Target, Immunity protein 53 (possibly a single domain of it): MDQALYSEVTLKYLIQNHIEFSENVDFKEDKSFECSVKSMSGNRFLWISTYDLEITIGFENSEKECDWHFHIGSSGGNNQHEELKELTKELNKILSNEQVFILENDKYIPFDKNERSAVKENKKLFVWGEI

Starting design, an 84-residue minibinder: LSELMKKLGLLVEVAPGNGAFEKMFIVPREENGKTNYYVMIILLDGKARLFKFSDKKSAIEFFDKVEKMNLEELKKFLEELKNQ

This is the structural model for those sequences.
């Protein structure tokens, strides 16, 4: 699958399933795109990229400094349908305030509530709706 | 490739790039038992604009109107819509 087709399939999927990301789309010369939604406070963007036949999601601030990012699959476009299903799963976790974040060194880092350490038990936990 | 997606029913309409835009297409979206039609225009700088229509005919009329515009006309038209 070439980059242009990979991006078009992904973009159609976002329009149909996560349309809020379709309001801020930027195609690059390589035919990949980036898109994003802004957090409630405006301090972060939840962004999606199709660069290099791979779906990537993460947080950025207004200066394009990354808090974290995560690659959805690594099929090189060979199983885009499964990648898109996983994308929806991860986006729903974030947007429904199920995914928890901890603020460390001015970065919101995904935090698994089932993996605790004594150091992190006293830190404030955030969800997407509080960022 | 966009023509293939149109034949498979994934897109309603598609226009290849011209001197005014890079690509334009109409995508149907199911919303609470109703189909809305979204026109996306990918501009020459890579930025996209998205427009919602409650019926297919209105989306196609908008699409046909934009398809006939040159760059100057499109810039003016989009600026007018921004001001609403």
């Amino acid at each position: 699958m070439d980059q242009a087709l990979y991006s078009e399939v992904t973009l159609k999927y976002l329009i149909q399933n996560h349309i809020e990301f379709s309001e801020n789309v930027d195609f690059k010369e390589d035919k990949s795109f980036e898109c994003s939604v802004k957090s409630m406070s405006g301090n972060r963007f939840l962004w999606i990229s199709t660069y290099d036949l791979e779906i990537t999601i993460g947080f950025e601030n207004s200066e394009k400094e990354c808090d974290w990012h995560f690659h959805i699959g690594s099929s090189g476009g060979n199983n885009q349908h499964e990648e898109l299903k996983e994308l929806t799963k991860e986006l729903n976790k974030i947007l429904s305030n199920e995914q928890v974040f901890i603020l460390e060194n001015d970065k919101y880092i995904p935090f698994d509530k089932n993996e605790r350490s004594a150091v992190k038990e006293n830190k404030k936990l955030f969800v997407w709706g509080e960022i | 490739l966009s023509e293939l997606m149109k034949k498979l029913g994934l897109l309603v309409e598609v226009a290849p790039g011209n001197g005014a835009f890079e690509k334009m297409f109409i995508v149907p979206r199911e919303e609470n038992g109703k189909t809305n039609y979204y026109v996306m225009i990918i501009l020459l700088d890579g930025k996209a604009r998205l427009f919602k229509f409650s019926d297919k005919k209105s989306a196609i009329e908008f699409f046909d109107k934009v398809e006939k515009m040159n760059l100057e006309e499109l810039k003016k038209f989009l600026e007018e819509l921004k001001n609403q």

The site combined a helical surface of the target, including E8, L11, K12, I15, Q16, I19 and S22, with its strand residues V25, D26, F27 and K31. The binder met it mainly with strands 2 to 4, and also with its N-terminal segment. All structures and binding changes described here were computed, and none was measured experimentally. Each variant was compared with the parent sequence, the best design up to that point.

Variant 1 combined E22G and K47W. Binder E22, in strand 2, had formed a salt bridge with target K31, while K47, in strand 4, had packed against and paired with target D26. Computed binding went down. G22 made no lasting contact, and W47 lay against target V25 and D26 without a charge to offer. The loss of both ion pairs may have been responsible, although their separate contributions were unresolved.

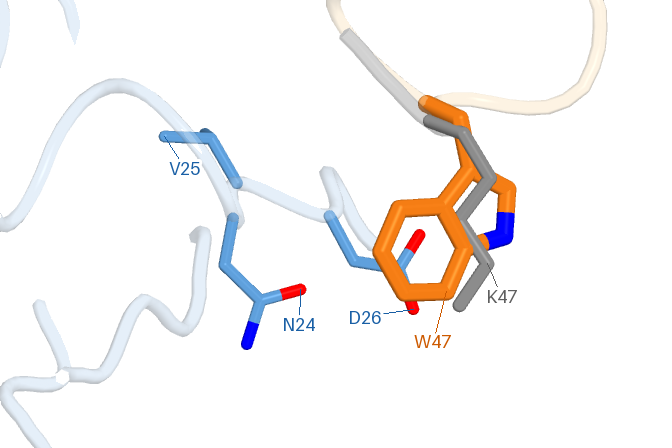
K47W beside target N24, V25 and D26, with the old side chain gray, the new one orange and target residues blue. These views use one predicted model apiece and draw its polar contacts as dashes; only those that persist from model to model count as bonds in the text.

Variant 2 carried F25L in strand 2 and I42L in strand 3. Binder F25 had rested on target L11 and I15, and I42 on target F27. The variant ranked lower. L42 still met F27, but L25 only grazed L11, suggesting that leucine was too small to cover the hydrophobic patch under the aromatic ring.

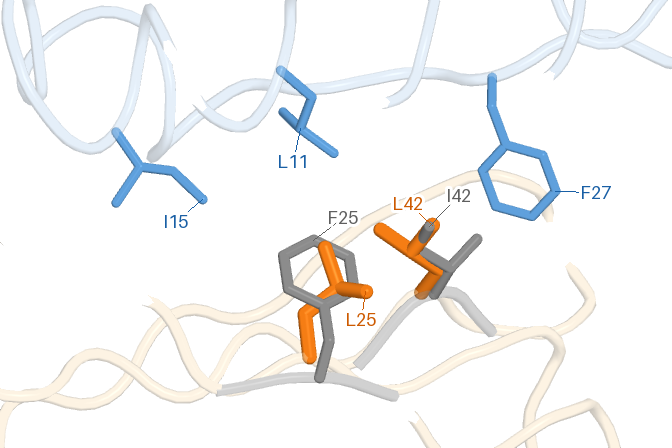
F25L and I42L with target L11, I15 and F27.

In variant 3, L10P replaced a binder loop residue that had leaned on target K12. The ranking was essentially unchanged, and the parent sequence was kept. P10 hardly reached K12, but binder L8 now did, and binder L4 met target H81 and L84. These contacts may have offset what was lost.

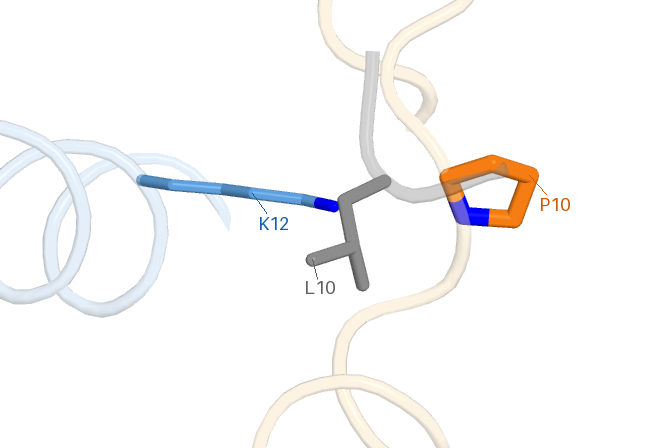
L10P next to target K12.

Variant 4 paired M5E in helix 1 with I60L in helix 2. Binder M5 had packed against target K12, whereas I60 had no persistent target contact. Computed binding went up, and this variant became the parent sequence. E5 formed a salt bridge with K12, and binder F25 also packed against that lysine, although binder L10 no longer did. Because L60 stayed off the interface, the new charge pair was the likelier cause, but neither substitution was tested alone.

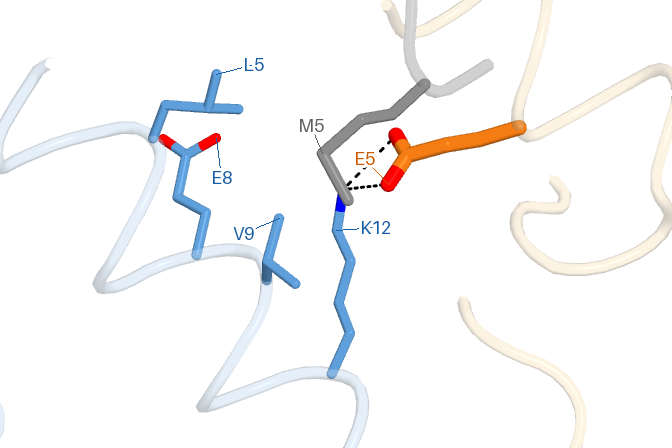
M5E with target L5, E8, V9 and K12.

Variant 5 introduced E5D and the loop substitution D45N. Binder E5 had paired with target K12, and D45 had lightly brushed target D26 and F27. This design ranked below the parent sequence. D5 kept the salt bridge and N45 remained marginal, but binder L1 and Y38 lost their packing on target L5 and I15, respectively. The shorter acid may have reached K12 only at some cost to the surrounding fit.

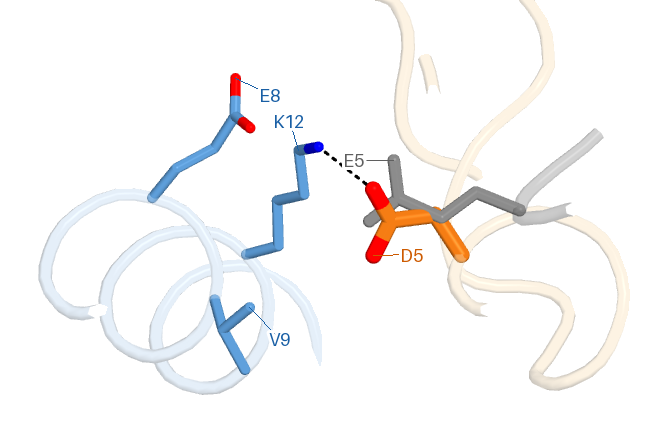
E5D near target E8, V9 and K12.

Variant 6 changed strand 4 through A48E. Binder A48 had packed against target V25 and shared a backbone hydrogen bond with it. Computed binding fell sharply. E48 still touched V25 and hydrogen-bonded to its backbone, but the pairing between the two main chains was gone, as was the packing of binder K47 on target D26 and of L50 on target S22. A larger, charged side chain probably fitted poorly where the strands met.

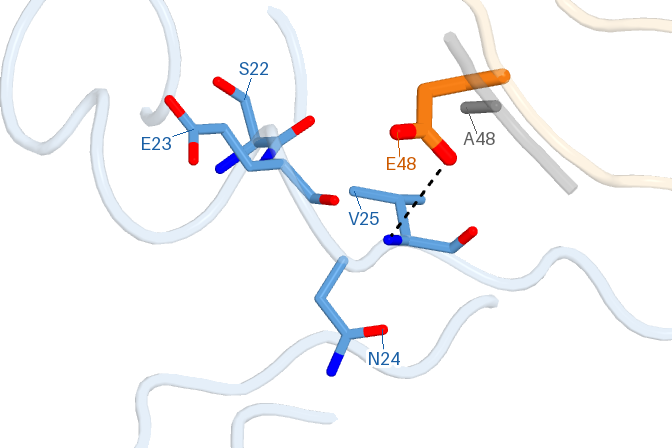
A48E alongside target S22, E23, N24 and V25.

Variant 7 combined V27H in strand 2 with G46Y in strand 4. Binder V27 had sat against target K12 and I15, and the backbone of G46 had hydrogen-bonded to that of target F27. The variant ranked far lower. No reliable binding arrangement was predicted, so new contacts could not be assigned. Either ring could have crowded a closely fitted position.

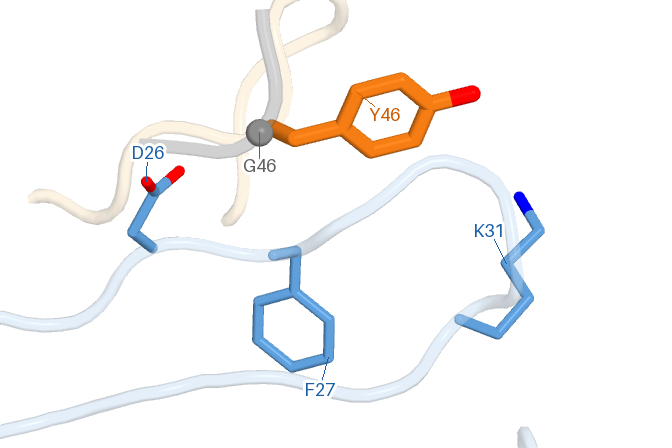
G46Y with target D26, F27 and K31.

In variant 8, F25R replaced the binder phenylalanine that covered target L11, K12 and I15. Computed binding dropped steeply, and the complex could not be modelled with confidence. Arginine would have placed a positive charge on a hydrophobic patch and beside a lysine. Together with the leucine variant, this suggested a need for a broad nonpolar side chain.

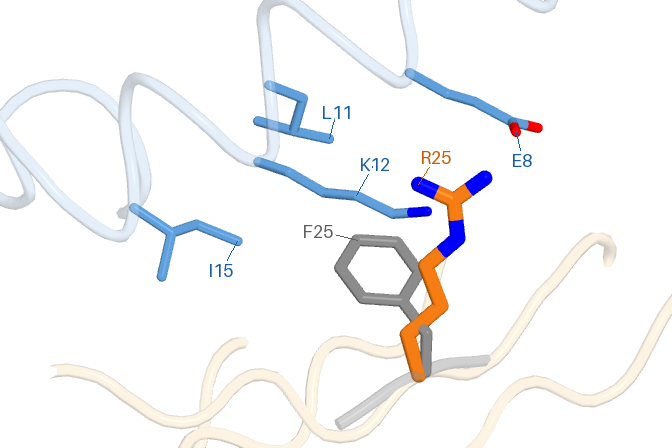
F25R, overlaid on the pose of the parent sequence, with target E8, L11, K12 and I15.

Variant 9 carried A48S and L50V, both in strand 4. Binder A48 had contacted target V25 through packing and backbone pairing, and L50 had lain on target I19 and S22. The pair ranked much lower. S48 only skimmed S22 and V25, while V50 kept S22 but fell short of I19. Reduced nonpolar contact along the strand was a plausible cause, to which either substitution could have contributed.

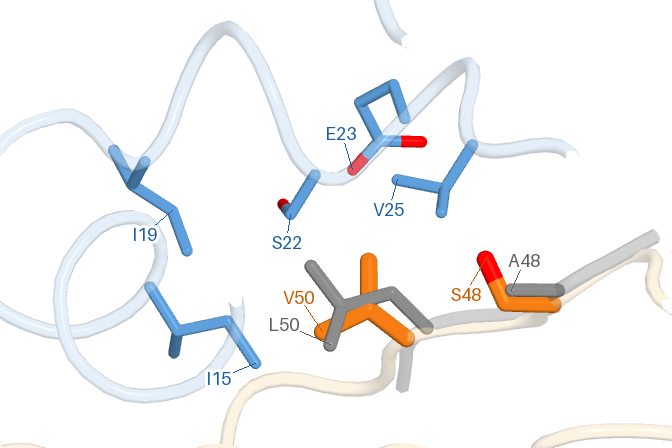
L50V and A48S facing target I15, I19, S22, E23 and V25.

Variant 10 altered the binder's N-terminal residue with L1F. The leucine had packed against target L5. Computed binding decreased. F1 found no stable partner, and binder L50 lost target S22, although binder L4 gained target V9, Q80 and H81. The ring may have been unable to settle where the leucine had.

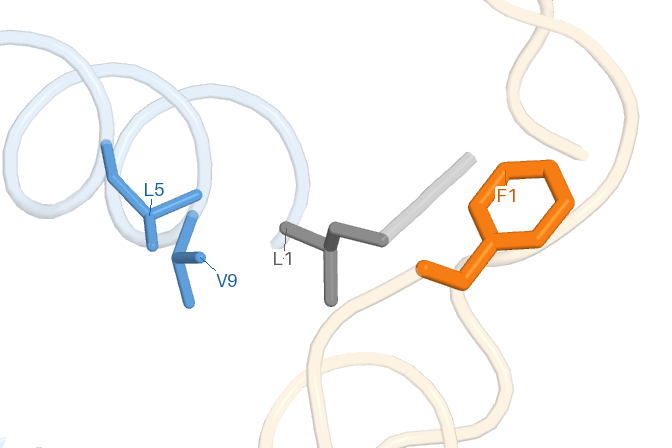
L1F near target L5 and V9.

Variant 11 introduced T35I in strand 3, where the binder threonine had made no consistent contact with the target. It ranked lower. I35 also stayed clear of the target; elsewhere, binder V27 regained target Q16 and binder L1 left target L5. These small shifts did not explain the result.

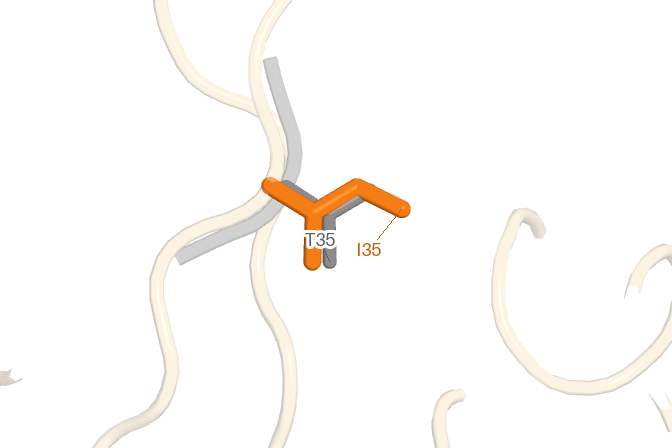
T35I, with no target residue close enough to be drawn.

In variant 12, R29M changed strand 2. Binder R29 had hydrogen-bonded to the backbone of target I15 and Q16 and packed against Q16 and I19. Computed binding went down markedly, and no dependable complex emerged. Methionine is long and flexible like arginine but cannot donate side-chain hydrogen bonds, so those bonds probably helped to anchor the binder on the target helix.

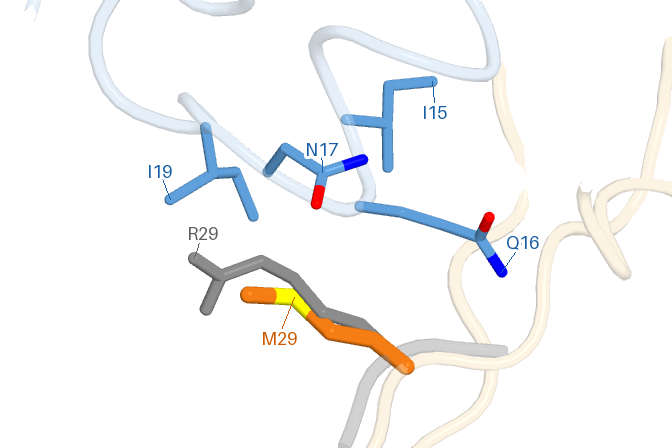
R29M with target I15, Q16, N17 and I19.

Variant 13 carried E5D alone, shortening the binder side chain that paired with target K12. It ranked far below the parent sequence. Here D5 held no lasting contact, binder F25 lost target L11 and K12, and binder L1 shifted toward target E8 and K12. Aspartate had kept the salt bridge in variant 5, but both results suggested that the extra length of glutamate allowed the pairing with less disturbance nearby.

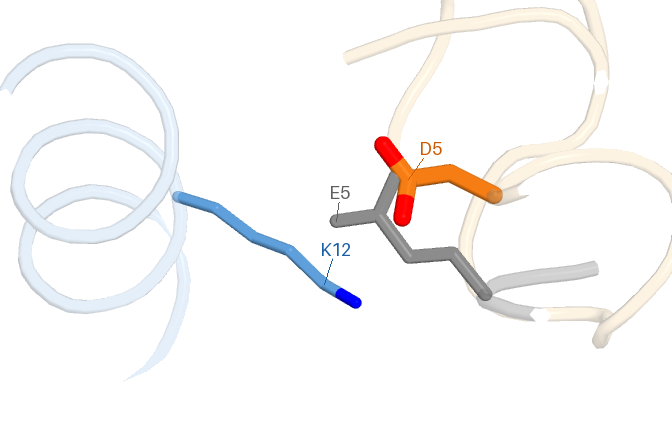
E5D and target K12.

Variant 14 combined E22R and D45Y. Binder E22 had formed the salt bridge with target K31, and D45 had been at the fringe of target D26 and F27. Computed binding stayed about level, and the parent sequence was retained. R22 made only glancing contact with target F27, K28 and K31, Y45 made no steady contact, and binder G46 lost its hydrogen bond to target F27. The K31 salt bridge thus appeared dispensable, although new helix 1 contacts with target V9 and H81 may have compensated.

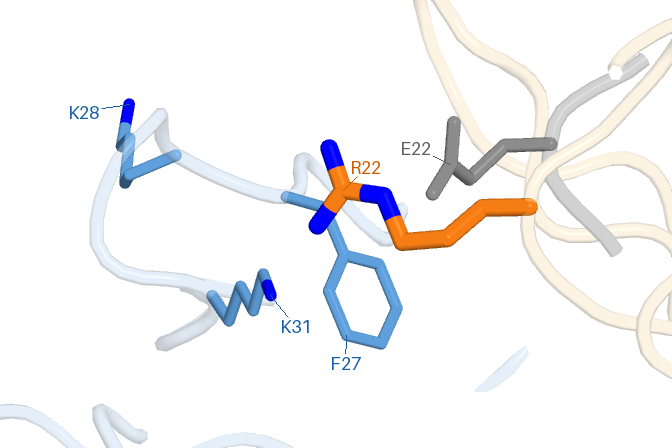
E22R near target F27, K28 and K31.

Variant 15 paired A48S with L71D in helix 3. Binder A48 had packed and paired backbones with target V25, while L71 had not engaged the target. The ranking went down. S48 hydrogen-bonded to the V25 backbone but no longer packed against that residue, and D71 remained off the interface. Every polar replacement of A48 had accompanied a decline, consistent with a preference for alanine, though L71D might also have disturbed the binder's fold.

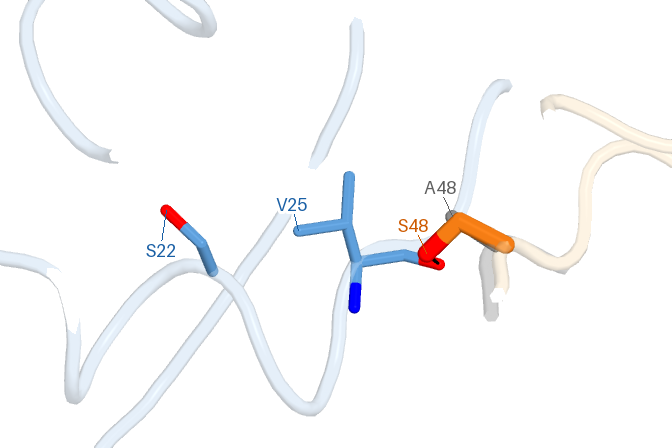
A48S beside target S22 and V25.

Variant 16 introduced V14Q in strand 1, where the binder valine had lacked any regular target contact. Computed binding rose substantially, and this variant became the parent sequence. Q14 hydrogen-bonded to target K12, probably because its longer, polar side chain could reach and accept a bond from the lysine. Binder L4 also gained target V9, Q80 and H81, but it had done so in lower-ranked variants too. The improvement came despite the loss of the backbone bond between binder A48 and target V25, and of the contact between binder L1 and target L5.

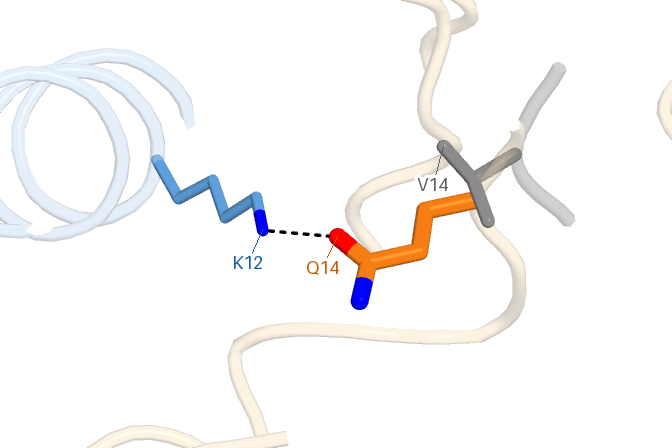
V14Q with target K12.

In variant 17, V27Y enlarged the strand 2 residue nestled against target K12, I15 and Q16. The design ranked much lower, and its placement on the target was too uncertain to interpret. As with histidine in variant 7, a ring probably did not fit the space occupied by valine, and this time no second substitution was involved.

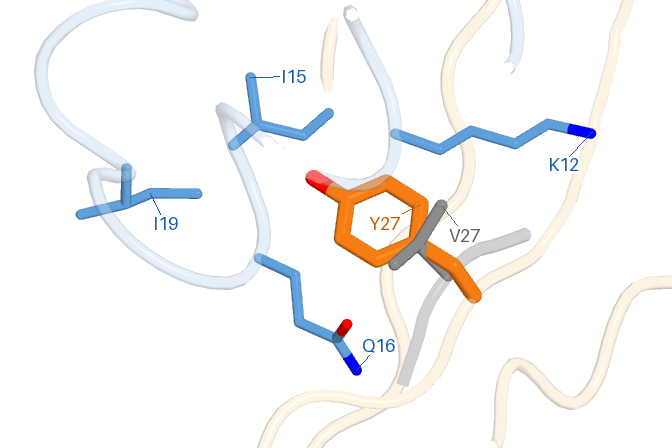
V27Y with target K12, I15, Q16 and I19.

The best design overall was variant 16, which carried M5E, V14Q and I60L, ranked far above the starting design and had a confidently predicted interface.

Final sequence: LSELEKKLGLLVEQAPGNGAFEKMFIVPREENGKTNYYVMIILLDGKARLFKFSDKKSALEFFDKVEKMNLEELKKFLEELKNQ

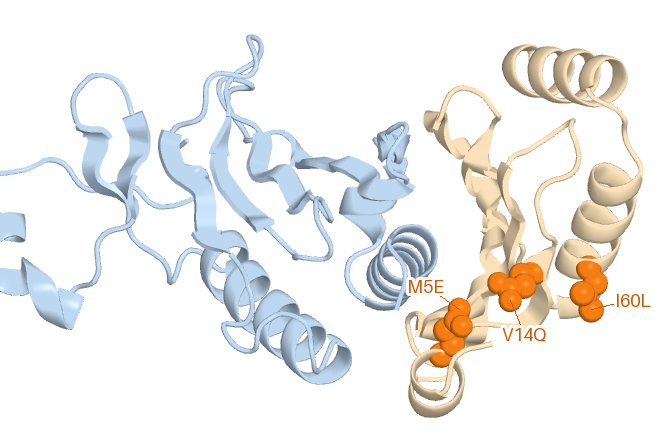
The whole final complex, with the target pale blue, the binder pale orange and side chains differing from the start shown as orange spheres.

Overall, the predictions favored a binder that surrounded target K12 with polar partners of sufficient reach: glutamate rather than aspartate at binder position 5, and glutamine at 14. On the neighboring helical surface, they favored phenylalanine at 25 over target L11 and I15, a compact valine at 27, and arginine at 29 to bond with the backbone of target I15 and Q16. Binder Y38, M40 and L50 completed this nonpolar cover, although the first two were never varied. Along the target strand, alanine at 48 was preferred against V25, while the support for glycine at 46 and for lysine at 47, opposite target D26, came only from paired substitutions.

Binder positions 10, 22 and 45 appeared more tolerant. The predictions argued against rings at 1 and 27, a smaller or charged side chain at 25, loss of hydrogen-bond donors at 29, and polar or charged residues at 48.